# Nanobody mutations against a DUF4936 domain-containing protein

The target is a DUF4936 domain-containing protein from Betaproteobacteria.

Target sequence: MQTLFVYYKLPVTEHDKWRPQVEAFQNELRQKWSGLSTSLMQRPEATPEGIETWMEIYSHEKGVTQEIMDSIAALAIAHGLPPKRMAEFFIPLR

Starting nanobody, numbered sequentially along the chain like the target: DVQLQESGGGLVQAGGSLRLSCAASGSISRFTVMGWWRQAPGKEREFVARIEKDGGTLLADSVKGRFTISIDSAENTLALQMNRLKPEDTAVYYCFAVDDKPYWGQGTQVTVSS

Here is the predicted structure of the unmutated complex.
Amino acid sequence: MQTLFVYYKLPVTEHDKWRPQVEAFQNELRQKWSGLSTSLMQRPEATPEGIETWMEIYSHEKGVTQEIMDSIAALAIAHGLPPKRMAEFFIPLR
Amino acid sequence: DVQLQESGGGLVQAGGSLRLSCAASGSISRFTVMGWWRQAPGKEREFVARIEKDGGTLLADSVKGRFTISIDSAENTLALQMNRLKPEDTAVYYCFAVDDKPYWGQGTQVTVSS
Repeated sequence: MQTLFVYYKLPVTEHDKWRPQVEAFQNELRQKWSGLSTSLMQRPEATPEGIETWMEIYSHEKGVTQEIMDSIAALAIAHGLPPKRMAEFFIPLR
Repeated sequence: DVQLQESGGGLVQAGGSLRLSCAASGSISRFTVMGWWRQAPGKEREFVARIEKDGGTLLADSVKGRFTISIDSAENTLALQMNRLKPEDTAVYYCFAVDDKPYWGQGTQVTVSS
């Protein structure tokens, strides 16, 4: 079952700006997709230049389908989230 | 499948105004959100504005008070009124629309000379 990881970099000075927007975005996704689980995490330390790395994690009992991926992309655009978002799929270790 | 087409871009002097339009090949009433992103040379795309099906709007801080987003249901178009333009507003402006998935226009160039 595929789990989707979406990550990007942000200045520490923008942390408080983006956090509530990403949380609202993830809340809207959970309301739209019954059984969708979401998390929002970050690397423990910012770089010396003051750059954080955030990780959004999405899982669903049937895996993250193309419909869910399309919905995540659509709502990210509609919410005006930072556009340079990297996405990768992982499965449980075999 | 939906196609979006922007128009109204061009060259304008600082302090001037432009009105962008975005036409959809199907009824825009199907979309829950429509809006605009822009991309300046050498920069990432930047959110500009959105309008929701219920009429709710959101504008980026950099354009609040200068830009207005609207829907003309009779013309089946989305519009962006851009006033008091600055050289920093120079970019390719992309229309977007959202239902179950995202749709993008091809972009229209806006150039603001100082």

All structures and outcomes here are computed predictions that have not been tested experimentally.

## Round 1: D100G

D100G in the binder's CDR3 is predicted to produce tighter binding than the starting design. The aspartate only grazes target K32, D70 and S71, and the glycine grazes D70, S71 and A74. Removing a negative charge near target D70 may help, as may a more flexible loop. The variant becomes the working design.

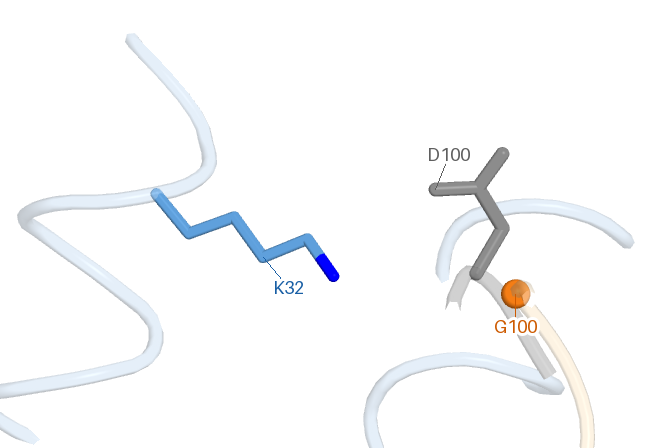
D100G near target K32, with the old side chain in gray, the new one in orange and target residues in blue. Each close-up shows one of several predicted models, with close polar atoms joined by dashes; the discussion ignores those that don't recur across predictions.

## Round 2: R50S

There is reason to expect that R50S in CDR2 makes binding much weaker. The arginine lies against target A78 and hydrogen-bonds to its backbone, while the serine variant cannot be placed reliably. Serine is probably too short to do either job, and R50 stays.

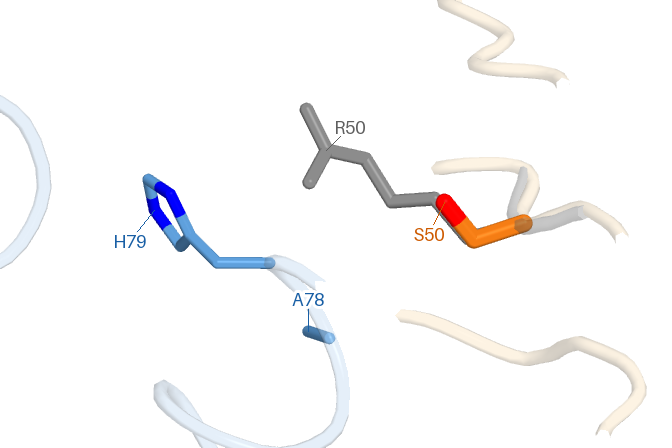
R50S overlaid on the earlier pose, with target A78 and H79.

## Round 3: P102A

With P102A in CDR3, the target is predicted to be engaged better than by the working design. Proline rests against target A74 and I77, whereas alanine touches only A74. Losing a contact does not explain a gain, though a smaller, less constrained residue may let the loop settle against the helix. A102 is carried forward.

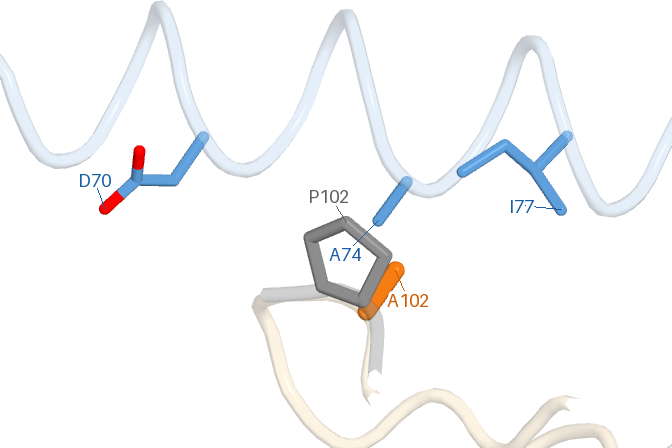
P102A with target D70, A74 and I77.

## Round 4: A102V

A102V, compared with the working design, produces much looser predicted binding. Alanine's methyl group meets target A74, but with valine no dependable pose emerges. Branching so close to the backbone may crowd this spot, and alanine is retained.

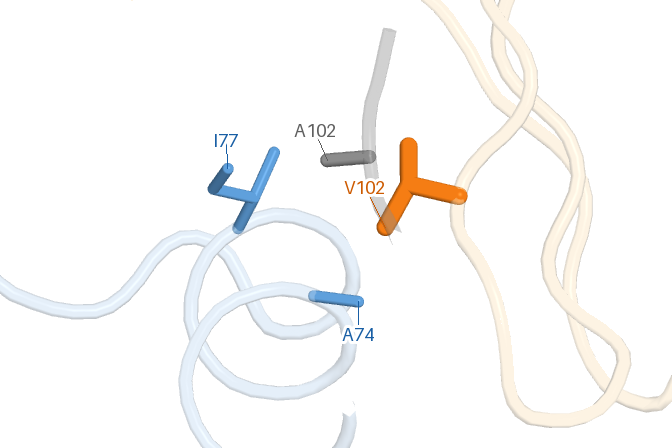
A102V with target A74 and I77.

## Round 5: V33N + F96N + V98I + G100D

Expect V33N + F96N + V98I + G100D to make binding much weaker. In the working design, V33 in CDR1 touches target A78, while in CDR3 F96 covers I77 and A78, V98 meets A74 and G100 skims the helix. The variant has no reliable pose and is dropped. Two polar amides on a hydrophobic patch and the restored negative charge are plausible causes, but their effects cannot be separated.

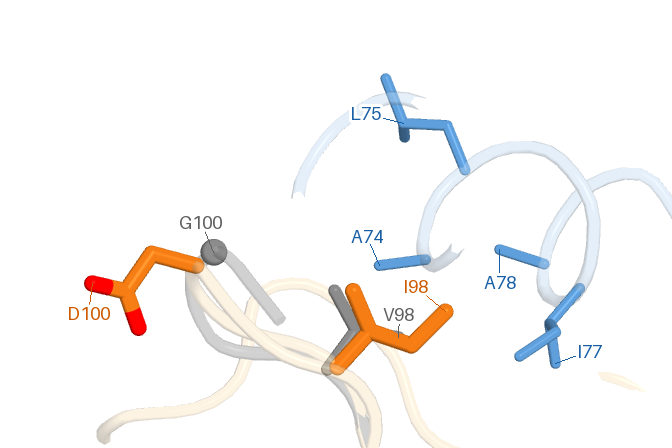
G100D and V98I overlaid on the earlier pose, with target A74, L75, I77 and A78.

## Round 6: F96Y + V98T + G100L + A102V

With F96Y + V98T + G100L + A102V in place, modelled engagement is far worse. The original CDR3 residues line target A74, I77 and A78, and the variant's position is uncertain. A102V is damaging enough alone, so little can be learned about the added hydroxyls or the leucine. None is kept.

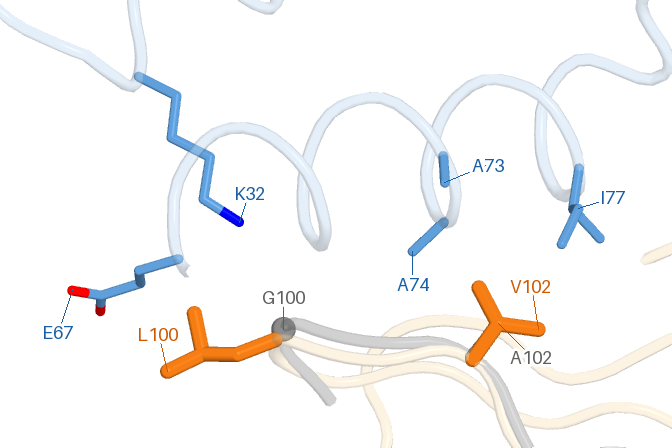
G100L and A102V overlaid on the earlier pose, with target K32, E67, A73, A74 and I77.

## Round 7: K101R

K101R in CDR3 produces predicted binding about equivalent to the working design's. Lysine lies against target D70, while arginine only brushes D70 and A74. Both keep a positive charge near the aspartate, which may be why the swap matters little. K101 stays.

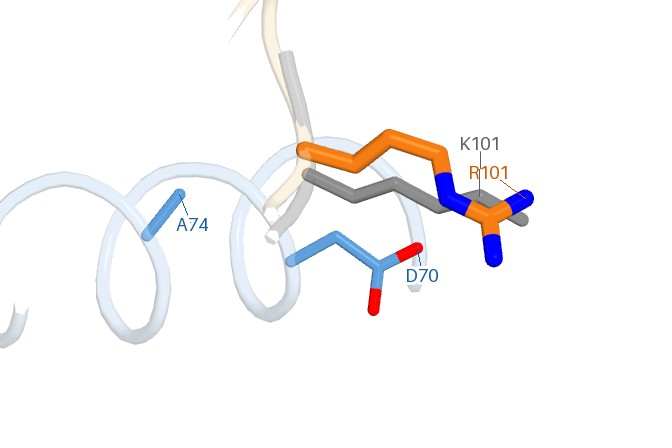
K101R with target D70 and A74.

## Round 8: R50K + F96W + V98T + G100N

There is reason to expect that R50K + F96W + V98T + G100N weakens binding greatly. The mutations replace the arginine bonded to target A78's backbone, enlarge the ring over I77 and A78, and add polar groups near A74. No trustworthy pose results, so no single cause stands out, and the set is discarded.

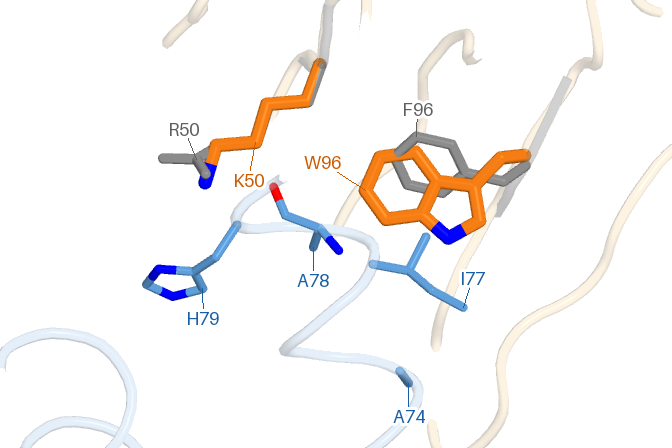
F96W and R50K overlaid on the earlier pose, with target A74, I77, A78 and H79.

## Round 9: F96L

With F96L in place, the target is predicted to be engaged far worse. Phenylalanine spans target I77 and A78, and the leucine variant finds no convincing placement. Leucine is also hydrophobic, so the ring's size and flat shape probably matter. F96 remains.

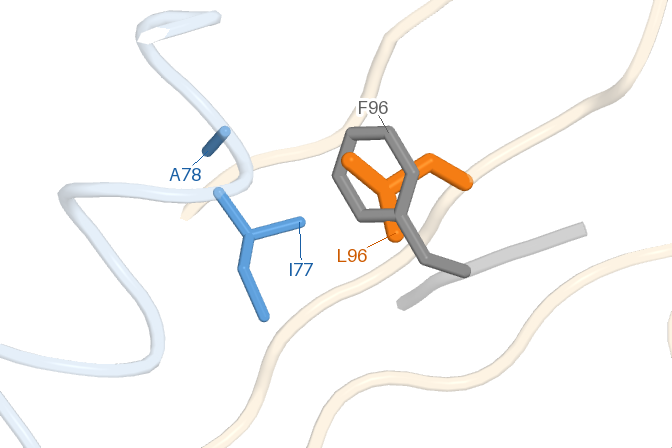
F96L with target I77 and A78.

## Round 10: E52R

E52R in CDR2 produces roughly equivalent predicted binding. The glutamate has no lasting contact with the target, whereas arginine forms a salt bridge with target E28. The new pair brings no clear gain, perhaps because exposed charges are already well solvated. The working design keeps E52.

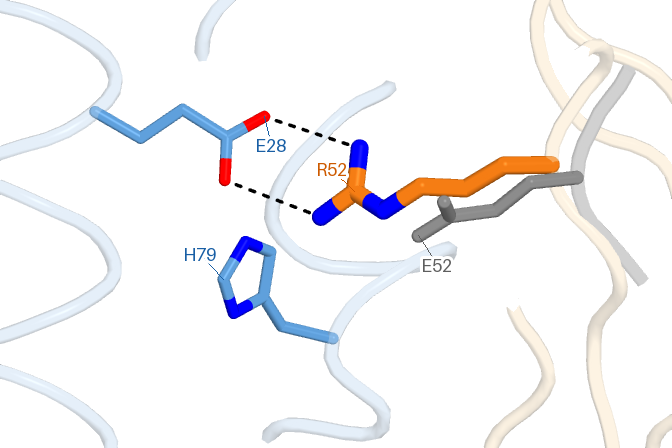
E52R with target E28 and H79.

## Round 11: V33F

V33F in CDR1 is expected to make binding much weaker. Valine sits against target A78, and the phenylalanine variant cannot be positioned with confidence. The ring is probably too bulky for this space, and it is not adopted.

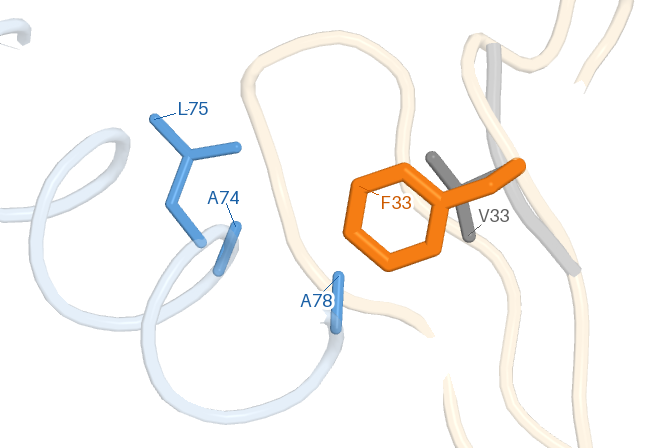
V33F overlaid on the earlier pose, with target A74, L75 and A78.

## Round 12: R50L + F96Y + V98I + K101E

With R50L + F96Y + V98I + K101E in place, predicted engagement is far worse. The binder adopts a different pose. L50 meets target A74 and lacks arginine's hydrogen bond to A78, Y96 touches I77 but not A78, and I98 spreads over D70, A73 and A74. E101 loses lysine's contact with target D70, possibly through charge repulsion. No one mutation can be blamed, and all are dropped.

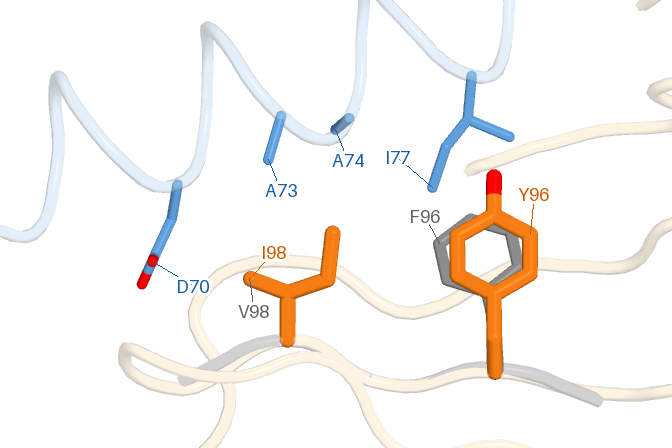
V98I and F96Y with target D70, A73, A74 and I77, the old binder overlaid on the new pose.

## Round 13: A102L

A102L produces looser predicted binding than the working design. Leucine keeps alanine's contact with target A74 and adds I77, the same pair that proline touches. Extra bulk here seems to cost more than the contact returns, so A102 stays.

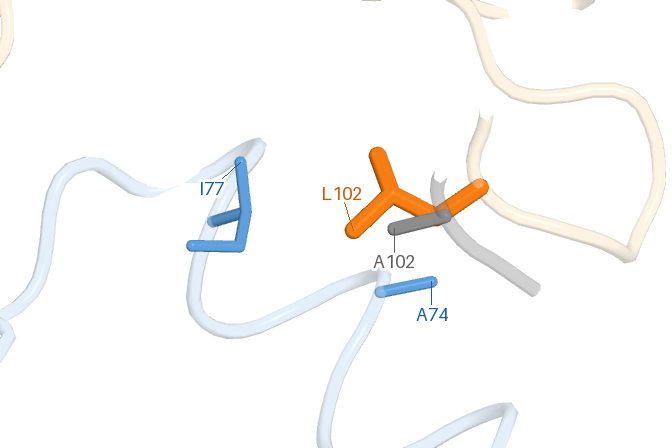
A102L with target A74 and I77.

## Round 14: A102I

There is reason to expect that A102I makes binding much weaker. Alanine's fit against target A74 gives way to an uncertain pose. Isoleucine and valine both branch at the beta carbon and both fare worse than leucine, suggesting that space is tightest near the backbone. Alanine is kept.

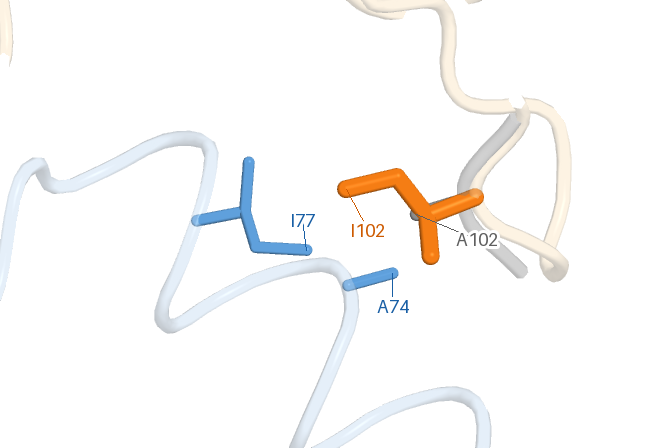
A102I overlaid on the earlier pose, with target A74 and I77.

## Round 15: T32E + V33I + V98I + D99R

With T32E + V33I + V98I + D99R in place, the target is predicted to be engaged better. In CDR1, binder E32 forms a salt bridge with target K32, where threonine has no stable contact, and I33 keeps valine's hold on A78. In CDR3, I98 extends from target A74 to A78, while position 99 has no steady partner before or after. Binder R50 also lies against A78 again.

Charge pairing and slightly fuller hydrophobic packing may both contribute, but no mutation is isolated. All four join the working design.

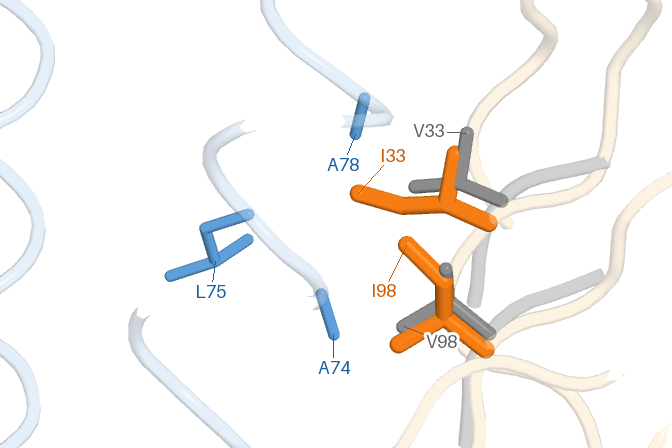
V98I and V33I with target A74, L75 and A78.

## Round 16: F96M + I98W + G100H + A102M

F96M + I98W + G100H + A102M produces much looser predicted binding. M96 keeps target A78 but loses I77, W98 adds L75, H100 loses glycine's light contacts, and M102 reaches beyond A74 to I77 and A78.

The pose shifts. Binder I33 gains target H79 and R50 hydrogen-bonds to Q21, but binder E32 approaches the like-charged E28. Framework W37 loses its hydrogen bond to target I77's backbone and its contacts with G80 and P83. The remodelled CDR3 seems to pry the framework away, and the set is rejected.

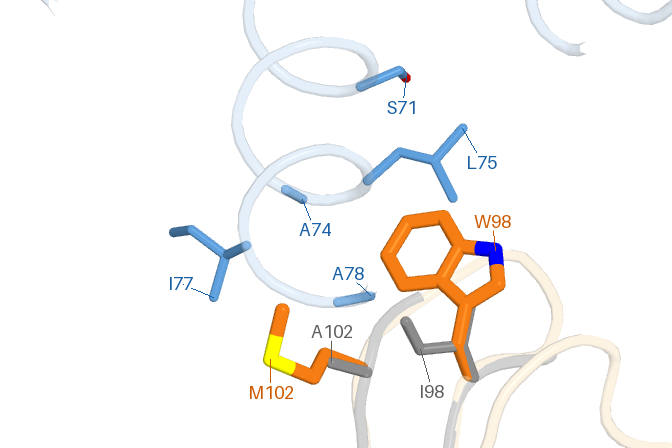
I98W and A102M with target S71, A74, L75, I77 and A78, the old binder overlaid on the new pose.

## Round 17: R50Y + F96Y + I98L + K101R

Expect R50Y + F96Y + I98L + K101R to weaken binding greatly. The first three replace residues that surround target A78, and no reliable pose is found. K101R alone makes little difference in round 7, so suspicion falls on the other three as a group. The working design is unchanged.

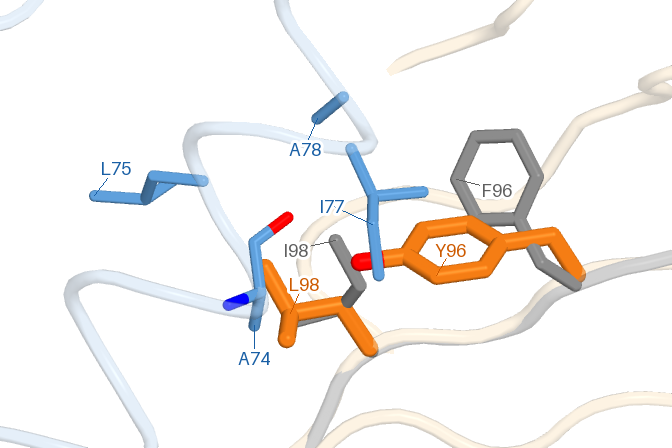
I98L and F96Y overlaid on the earlier pose, with target A74, L75, I77 and A78.

## Round 18: K53N

With K53N in CDR2, predicted engagement is about as good as the working design's. Neither side chain makes a persistent contact with the target, which fits the lack of effect. K53 stays.

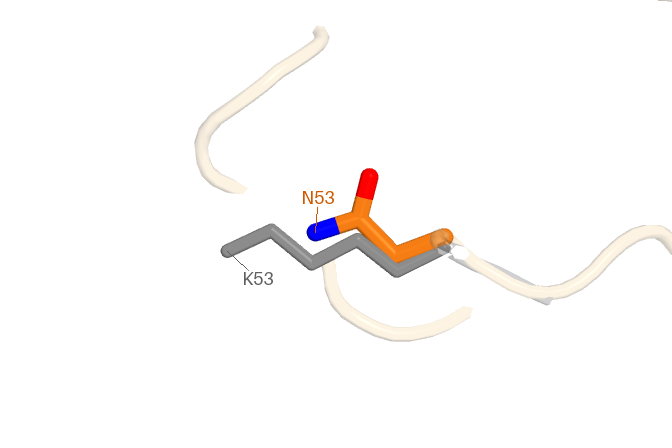
K53N, with no target residue close enough to draw.

## Round 19: E52R

E52R, compared with the current working design, produces tighter predicted binding. As in round 10, arginine replaces an unpaired glutamate and forms a salt bridge with target E28. This time binder L58 gains contact with target H79, while R50 loses its hydrogen bond to A78's backbone.

The salt bridge alone cannot explain the different outcome. The binder now carries round 15's mutations, and R52 may complement the E32 pairing with target K32. The mutation is kept.

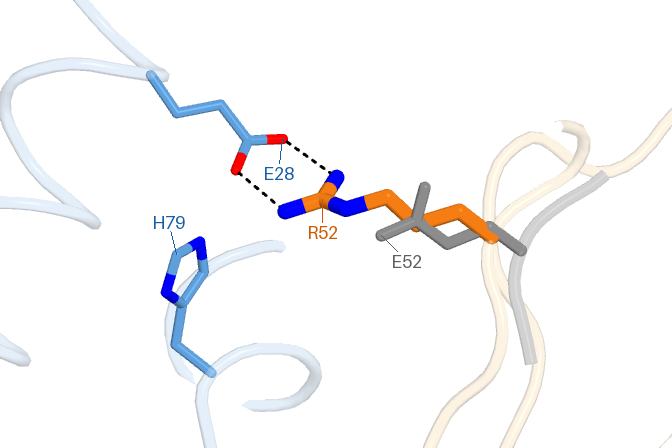
E52R with target E28 and H79.

## The resulting design

The best design combines T32E + V33I + E52R + V98I + D99R + D100G + P102A. It is predicted to bind far better than the starting nanobody, with a confidently modelled interface.

Final sequence: DVQLQESGGGLVQAGGSLRLSCAASGSISRFEIMGWWRQAPGKEREFVARIRKDGGTLLADSVKGRFTISIDSAENTLALQMNRLKPEDTAVYYCFAIRGKAYWGQGTQVTVSS

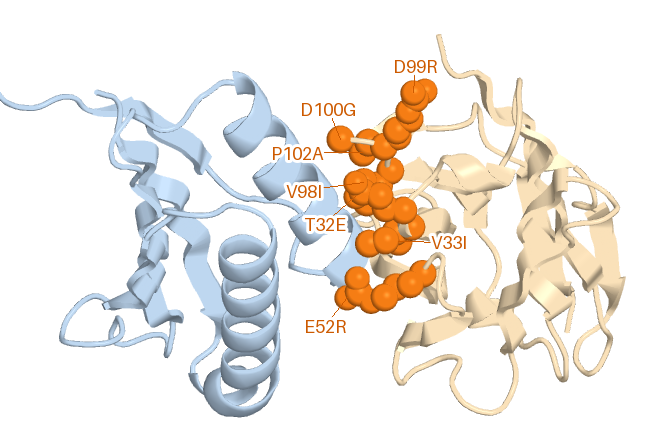
The final complex, with the target in pale blue, the binder in pale orange and side chains that differ from the start as orange spheres.

## What this target wants from a binder

The predictions favor a close hydrophobic fit over target A74, I77 and A78. Binder position 96 prefers phenylalanine, 33 and 98 accommodate valine or isoleucine, and 102 does best with alanine. Arginine is favored at 50, where it lies against A78 even without its hydrogen bond. Glycine beats aspartate at 100, and lysine or arginine serves at 101, beside target D70.

The framework, never mutated here, supplies further modelled contacts. Binder W37 hydrogen-bonds to target I77's backbone and touches I77, G80 and P83, while W104 meets I77 and F47 meets G80. Around this core, the best model pairs opposite charges: binder E32 with target K32, R52 with E28, and E44 with K84.

The predictions disfavor a large ring at 33, a short side chain at 50, leucine at 96, and bulk or beta branching at 102. Additional contacts are no sure gain, especially when they come with displacement of W37.